# Reading a minibinder interface on a peptidase M15A domain protein

The starting design is a helical minibinder of 94 residues that rests its third and fourth helices, and the loop between them, against its target, a peptidase M15A C-terminal domain-containing protein.

Starting design: SSEELIRMAEDISALIENPETPFSTIQTKVKAFIAYKKAIGYKSESLDLYPFLALRSVNNLLNREAKGDTDEELRQQYMRRARDAVKDMLRALQ

Target: MTKNFSYFEMIKSSTADRMGVSNEPTTEHVINLVNLCNFILQPVREQFGPIRISSGYRSPALNAKIGGSKTSQHCNGEAADFESSRVSNPDLARWIAKNLEFDQLILEFYDGKNPNSGWVHCSYKKDGNNRKSTLTALKVKGKTQYKKGLLS

Modelled complex:
């Protein structure tokens, strides 16, 4: 993909392996992953050091098994979930929002108190229609709610 | 030695796959791994990342237990992230 992100790292899934589900991207999905790595993940890696990709490409079958949205950008190779051990999730997301072009940036399940809660989700569209949409996903009485912007 | 790091990571991996293992046991074992890696001077960029993120996920699980938070969807997300980070630790040692 890029200097610090391999094909394997972007497609690996222990859930896919455990459940015997294929996680093979198409050529177009791989092109999308290369662009996601070039314009989001590699710049983040250069700014903050190593990041762990917890989810990259998800086949539709894998996405269904983990309860993901049917319209998930992970299914197109356009999104990744990641964290740094060196920077908090809110600070990581704020830096991306300020410095990079992206389609959707979500501070996932941030609890409003612990900067190490949740994770960061970011997507990139290679065709130039990037929305720069920012959201925070919260649990309120057991239900997922999305708030506009990156809450602190 | 790197062989001891591998054995420790394999032990953590087996324990974290067992749903009866207390999260505090996993926390203790991951902390011991981090401490031993530091003590023997084992240099690895991946092992400066994956064990700490495994610990972060386990700490989130412990904090939620302490608060009586019973959100099963979010619990399973942190469980998956912890297990996957431990597998990445093993892969980095091989």
């Amino acid at each position: 993909m890029t200097k610090n992100f391999s094909y394997f790292e972007m497609i690996k899934s222990s859930t896919a392996d455990r459940m015997g589900v294929s996680n093979e991207p198409t050529t177009e999905h791989v092109i999308n992953l290369v662009n996601l790595c070039n314009f989001i993940l590699q710049p983040v890696r250069e700014q903050f050091g190593p990041i762990r990709i917890s989810s990259g490409y998800r086949s539709p079958a894998l996405n269904a098994k983990i309860g993901g949205s049917k319209t998930s950008q992970h299914c197109n190779g356009e999104a990744a979930d990641f964290e740094s051990s060196r920077v908090s999730n809110p600070d990581l997301a704020r830096w991306i929002a300020k410095n990079l072009e992206f389609d959707q940036l979500i501070l996932e399940f941030y609890d409003g108190k612990n900067p190490n809660s949740g994770w960061v989700h970011c997507s990139y569209k290679k065709d130039g229609n990037n929305r720069k949409s920012t959201l925070t996903a919260l649990k309120v009485k057991g239900k997922t709610q999305y708030k506009k912007g990156l809450l602190s | 030695s790197s062989e001891e790091l591998i054995r420790m990571a394999e032990d953590i991996s087996a324990l974290i796959e067992n749903p009866e293992t207390p999260f505090s046991t996993i926390q203790t074992k991951v902390k011991a791994f981090i401490a031993y890696k530091k003590a023997i001077g084992y240099k690895s960029e991946s092992l400066d990342l994956y064990p700490f993120l495994a610990l972060r996920s386990v700490n989130n699980l412990l904090n939620r237990e302490a608060k009586g938070d019973t959100d099963e969807e979010l619990r399973q997300q942190y469980m998956r992230r912890a297990r996957d980070a431990v597998k990445d630790m093993l892969r980095a040692l091989q």

All structures, and every verdict on whether binding rises, falls or holds, are computed rather than measured. Each design is compared with the template, the best design so far. Residues belong to the binder unless marked as the target's.

## 1. E45→M/E73→D/Y78→D

Does the binder attach better after E45→M/E73→D/Y78→D?

Result: No, it is predicted to attach far less well. In the template, E45 and E73 form salt bridges with target R45 and K139, and Y78 hydrogen-bonds to the backbone of target G118. Methionine lacks a charge and aspartate lacks tyrosine's reach, which may matter, but the design cannot be placed reliably.

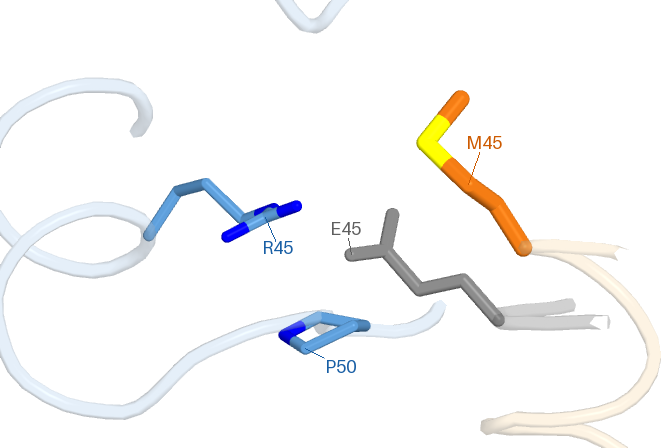
E45→M beside target R45 and P50, with the old side chain gray, the new one orange and target residues blue. These views use one predicted model apiece and draw its polar contacts as dashes; some don't hold up in repeat predictions, and the text doesn't count them.

## 2. L49→E/D71→W/Y78→S

Tighter or looser binding after L49→E/D71→W/Y78→S?

Result: Much looser, as modelled, with no dependable bound arrangement. Glutamate puts a charge where L49 nestles against target P50, I51 and R52. Tryptophan cannot keep D71's salt bridge to target K139, and serine probably falls short of target G118.

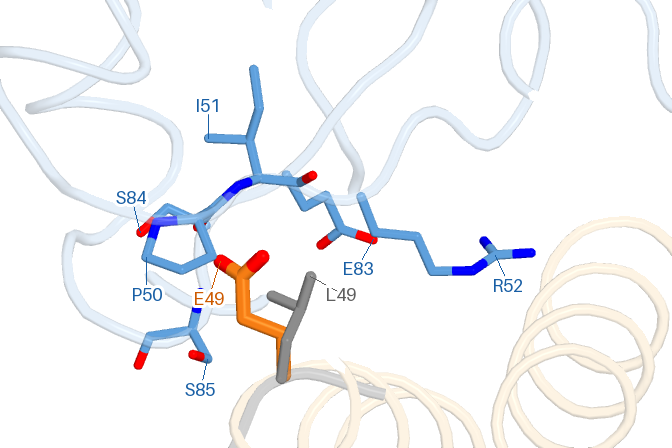
L49→E, overlaid on the template's pose, near target P50, I51 and R52.

## 3. R81→V/D88→R/R91→D

Does R81→V/D88→R/R91→D gain or lose affinity?

Result: It loses a great deal of predicted affinity, and its placement is uncertain. On the template's fourth helix, R81 meets target S54 and W119, D88 pairs with target K12 and R52, and R91 leans on target F8. Arginine at 88 would face two positive charges, one plausible cause among several.

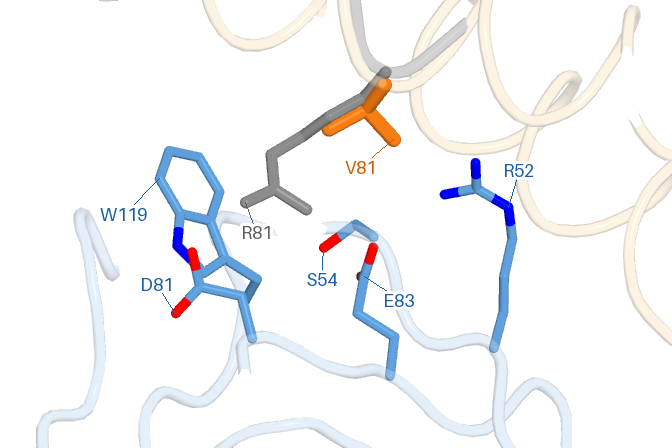
R81→V, overlaid on the template's pose, near target S54, D81 and W119.

## 4. L49→F/A85→L/D88→T

Would L49→F/A85→L/D88→T make the binder better?

Result: Probably not; it computes as far worse. All three original residues touch target R52. Two bulkier side chains may crowd that arginine while threonine removes its charge partner, though no trustworthy complex emerges to confirm this.

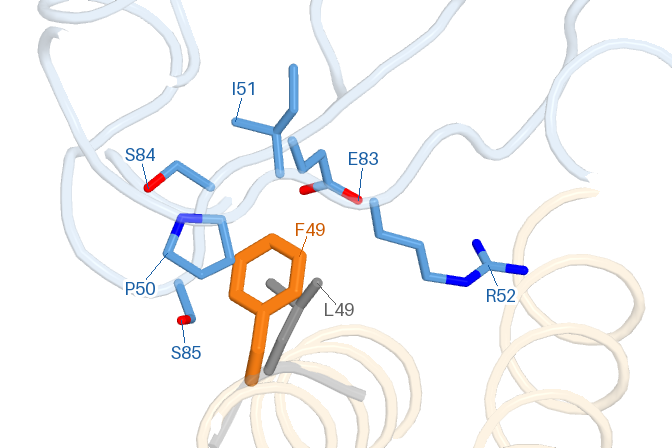
L49→F, overlaid on the template's pose, near target P50, I51 and R52.

## 5. F52→W

Does F52→W help the binder attach?

Result: Yes, it is predicted to attach better, and it becomes the template. On the third helix, F52 only grazes target S85, whereas the larger tryptophan settles against it. R56 also gains a hydrogen bond to target N89. Fuller packing is a likely explanation.

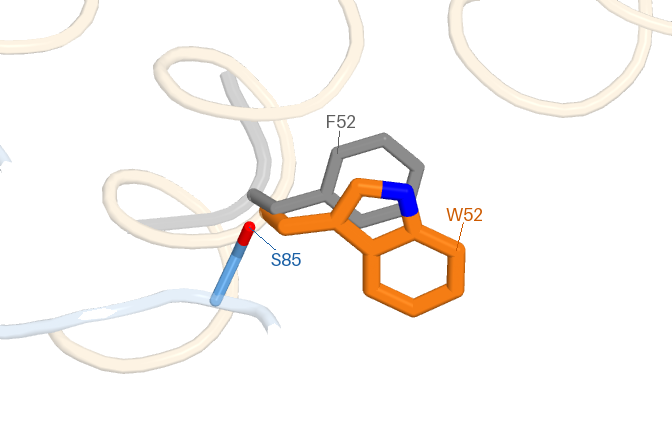
F52→W beside target S85.

## 6. L49→S

Is binding tighter or looser with L49→S?

Result: Looser, by prediction. Leucine's packing against target P50, I51 and R52 dwindles to light contact with target P50 and S85. Hydrogen bonds from D48 to target S85 and from R56 to target N89 also disappear. Serine seems too small to fill this spot.

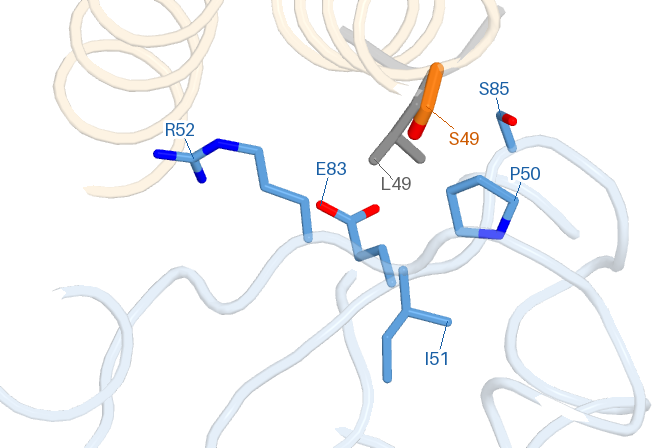
L49→S near target P50, I51, R52 and S85.

## 7. S13→L/K87→D

Is affinity gained or lost with S13→L/K87→D?

Result: Predicted affinity is gained, and both substitutions enter the template. K87 merely brushes target S14, but D87 hydrogen-bonds to it and forms a salt bridge with target R18. On the first helix, L13 just reaches target R18, where S13 has no lasting contact.

E17 and R83 also gain contacts with target R18, and R91 with target S14, while D48, R56 and D84 each lose a hydrogen bond. Reversing the charge beside an arginine plausibly helps, but neither substitution is tested alone.

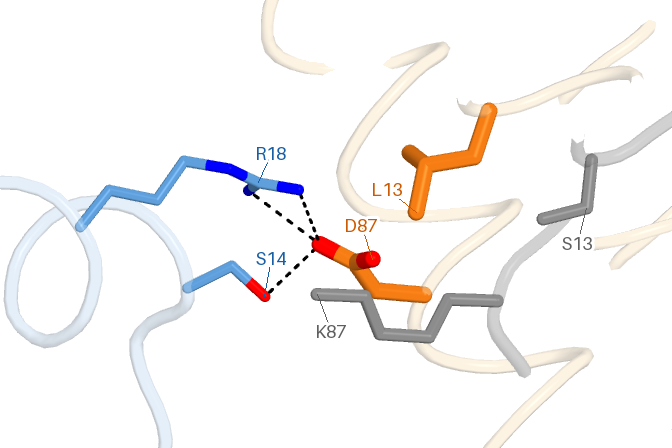
S13→L/K87→D beside target S14 and R18.

## 8. R81→Y/R83→F

Would R81→Y/R83→F improve the binder?

Result: Probably not; the prediction is far worse. Tyrosine still lies against target S54 and W119 but lacks R81's hydrogen bond to the serine and its salt bridge to target D81. F83 meets target S14 and R18 without R83's charge repulsion, yet E17 and D87 lose their salt bridges to target R18. Aromatic packing appears a poor trade for these polar links.

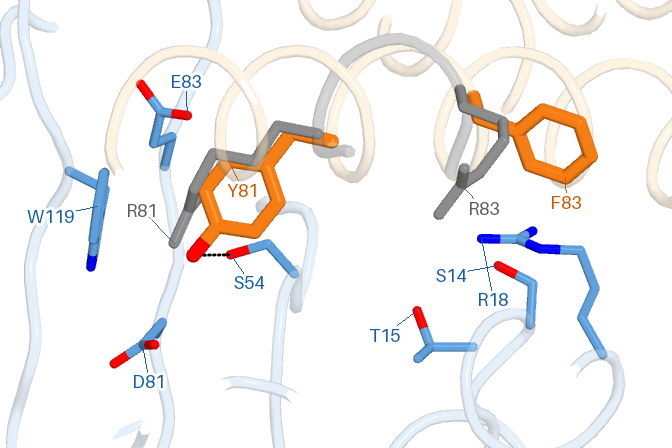
R81→Y/R83→F near target S14, R18, S54, D81 and W119.

## 9. D48→H

After D48→H, does the binder hold its target better?

Result: No, its predicted hold is far weaker. Both residues only skim target S85. Elsewhere, W52 replaces L53 against that serine, R56 regains its bond to target N89, and R91 loses its bond to target S14. These shifts do not explain so large a drop.

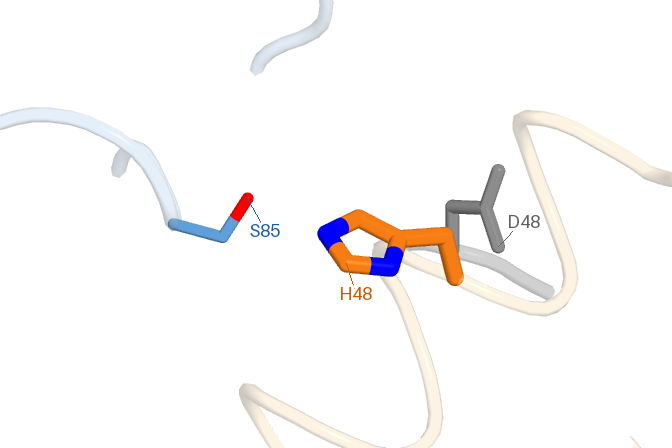
D48→H beside target S85.

## 10. R56→K

Does R56→K tighten or loosen binding?

Result: It greatly loosens modelled binding. Lysine keeps the salt bridge to target E83 and still rests on target N116, but loses the hydrogen bonds to that asparagine and the backbone of target S84. Charge alone seems insufficient, since arginine's branched tip can bond in several directions at once.

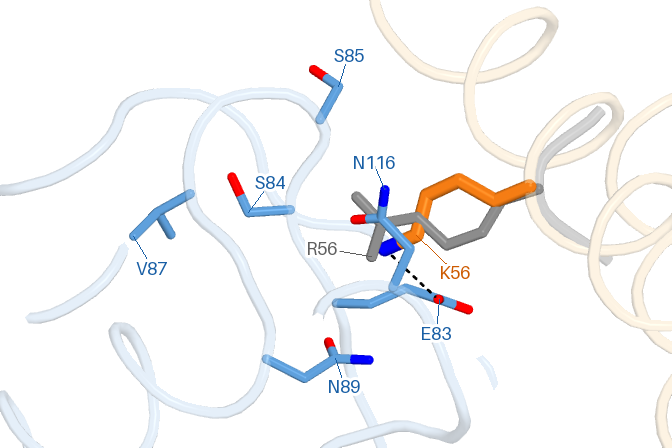
R56→K near target E83, S84, N89 and N116.

## 11. D71→Y/Y78→L/R81→Y

Compared with the template, does D71→Y/Y78→L/R81→Y gain or lose affinity?

Result: It is expected to lose heavily, and no reliable pose is found. The new side chains cannot make the salt bridges from D71 to target K139 and from R81 to target D81, or Y78's hydrogen bond to target G118. Any of these losses could contribute.

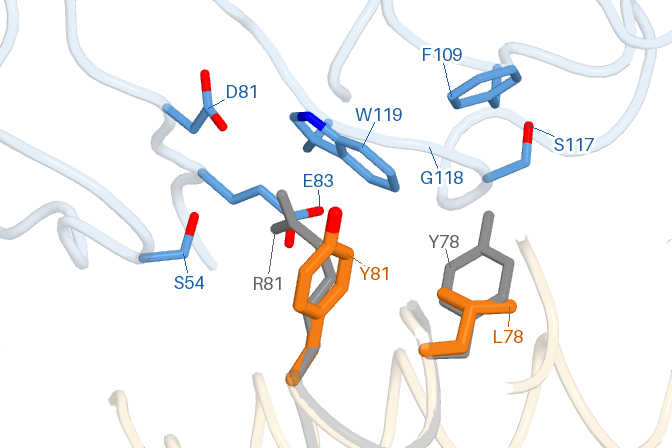
Y78→L/R81→Y, overlaid on the template's pose, near target S54, D81, G118 and W119.

## 12. A32→E/E73→D/R80→L

Would A32→E/E73→D/R80→L give a better binder?

Result: Probably, yes; it is predicted to bind better and becomes the template. Position 32, on the second helix, makes no lasting target contact either way, and D73 keeps E73's salt bridge to target K139. Position 80 trades packing against target I66 for light contact with target S14, T15 and R18.

The hydrogen bonds lost by D48, R56 and D84 in design 7 return, while E17, R83 and D87 each give up a contact with target R18 or S14. The binder may be settling differently, but no single contact explains the gain.

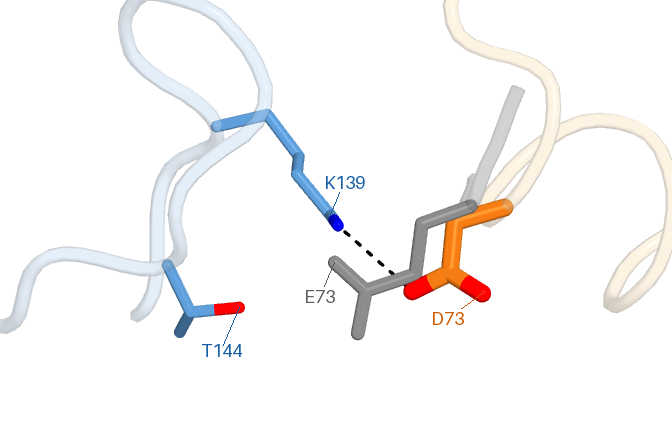
E73→D beside target K139 and T144.

## 13. D73→E

Does the binder attach better with D73→E?

Result: No, it is predicted to attach about as before, so the template keeps D73. Either acid reaches target K139. This reversal suggests that the previous gain comes from A32→E, R80→L or both.

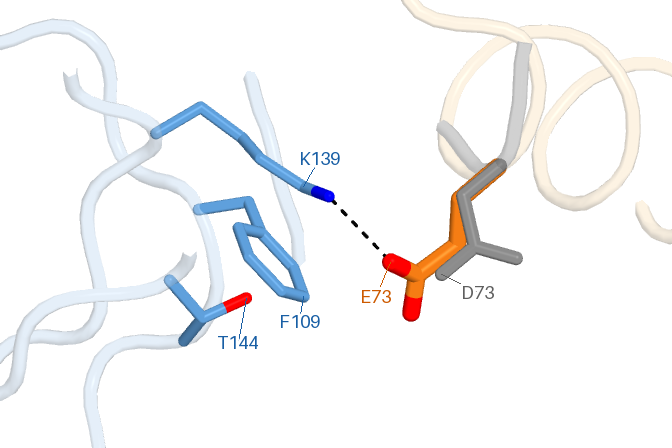
D73→E near target F109, K139 and T144.

## 14. L74→F

Tighter or looser after L74→F?

Result: Far looser in the prediction. Leucine fits against both target F109 and W119, while phenylalanine keeps only the first. D71 stops packing against target K139, and D48 and R56 each lose a hydrogen bond. Despite new packing by Q77 and R83, the rigid ring seems to unsettle the fit.

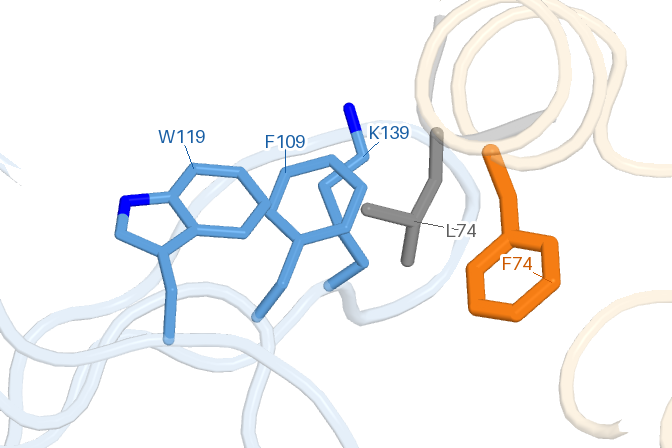
L74→F near target F109, W119 and K139.

## 15. R81→K/A85→T/D88→L

Does affinity rise or fall with R81→K/A85→T/D88→L?

Result: Computed affinity falls sharply, leaving the pose in doubt. Lysine may not reproduce R81's contacts with target S54, E83 and W119. Threonine may crowd target R52 where alanine fits, and leucine cannot replace D88's salt bridges to target K12 and R52.

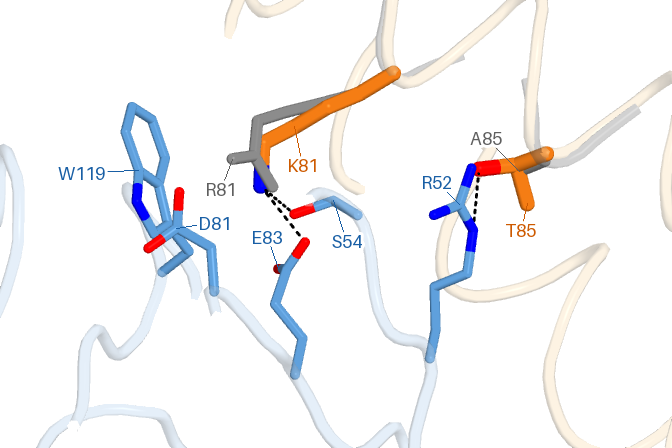
R81→K/A85→T, overlaid on the template's pose, near target R52, S54, E83 and W119.

## What this target wants from a binder

The best is design 12, which carries S13→L/A32→E/F52→W/E73→D/R80→L/K87→D. It has a confidently modelled interface and is predicted to bind far better than the start.

Final design: SSEELIRMAEDILALIENPETPFSTIQTKVKEFIAYKKAIGYKSESLDLYPWLALRSVNNLLNREAKGDTDEDLRQQYMLRARDAVDDMLRALQ

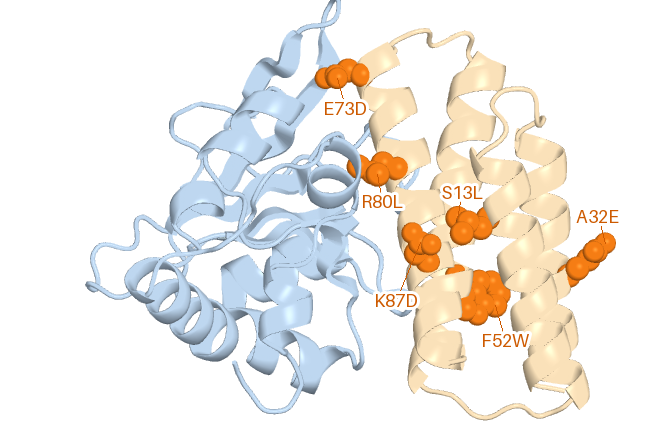
The final complex, with the target pale blue, the binder pale orange and side chains that differ from the start as orange spheres.

Single substitutions give the firmest guidance. The predictions favor leucine at 49 against target P50 to R52, leucine at 74 against target F109 and W119, and arginine at 56 for its hydrogen bonds. They prefer tryptophan to phenylalanine at 52 and aspartate to histidine at 48, and accept either acid at 73.

Less certainly, grouped substitutions favor acids at 45, 71, 87 and 88 near the target's lysines and arginines, tyrosine at 78, arginine at 81 and a small residue at 85. The predictions argue against shrinking L49, enlarging L74, treating lysine as a stand-in for R56, or stripping the polar contacts from R81 and D88.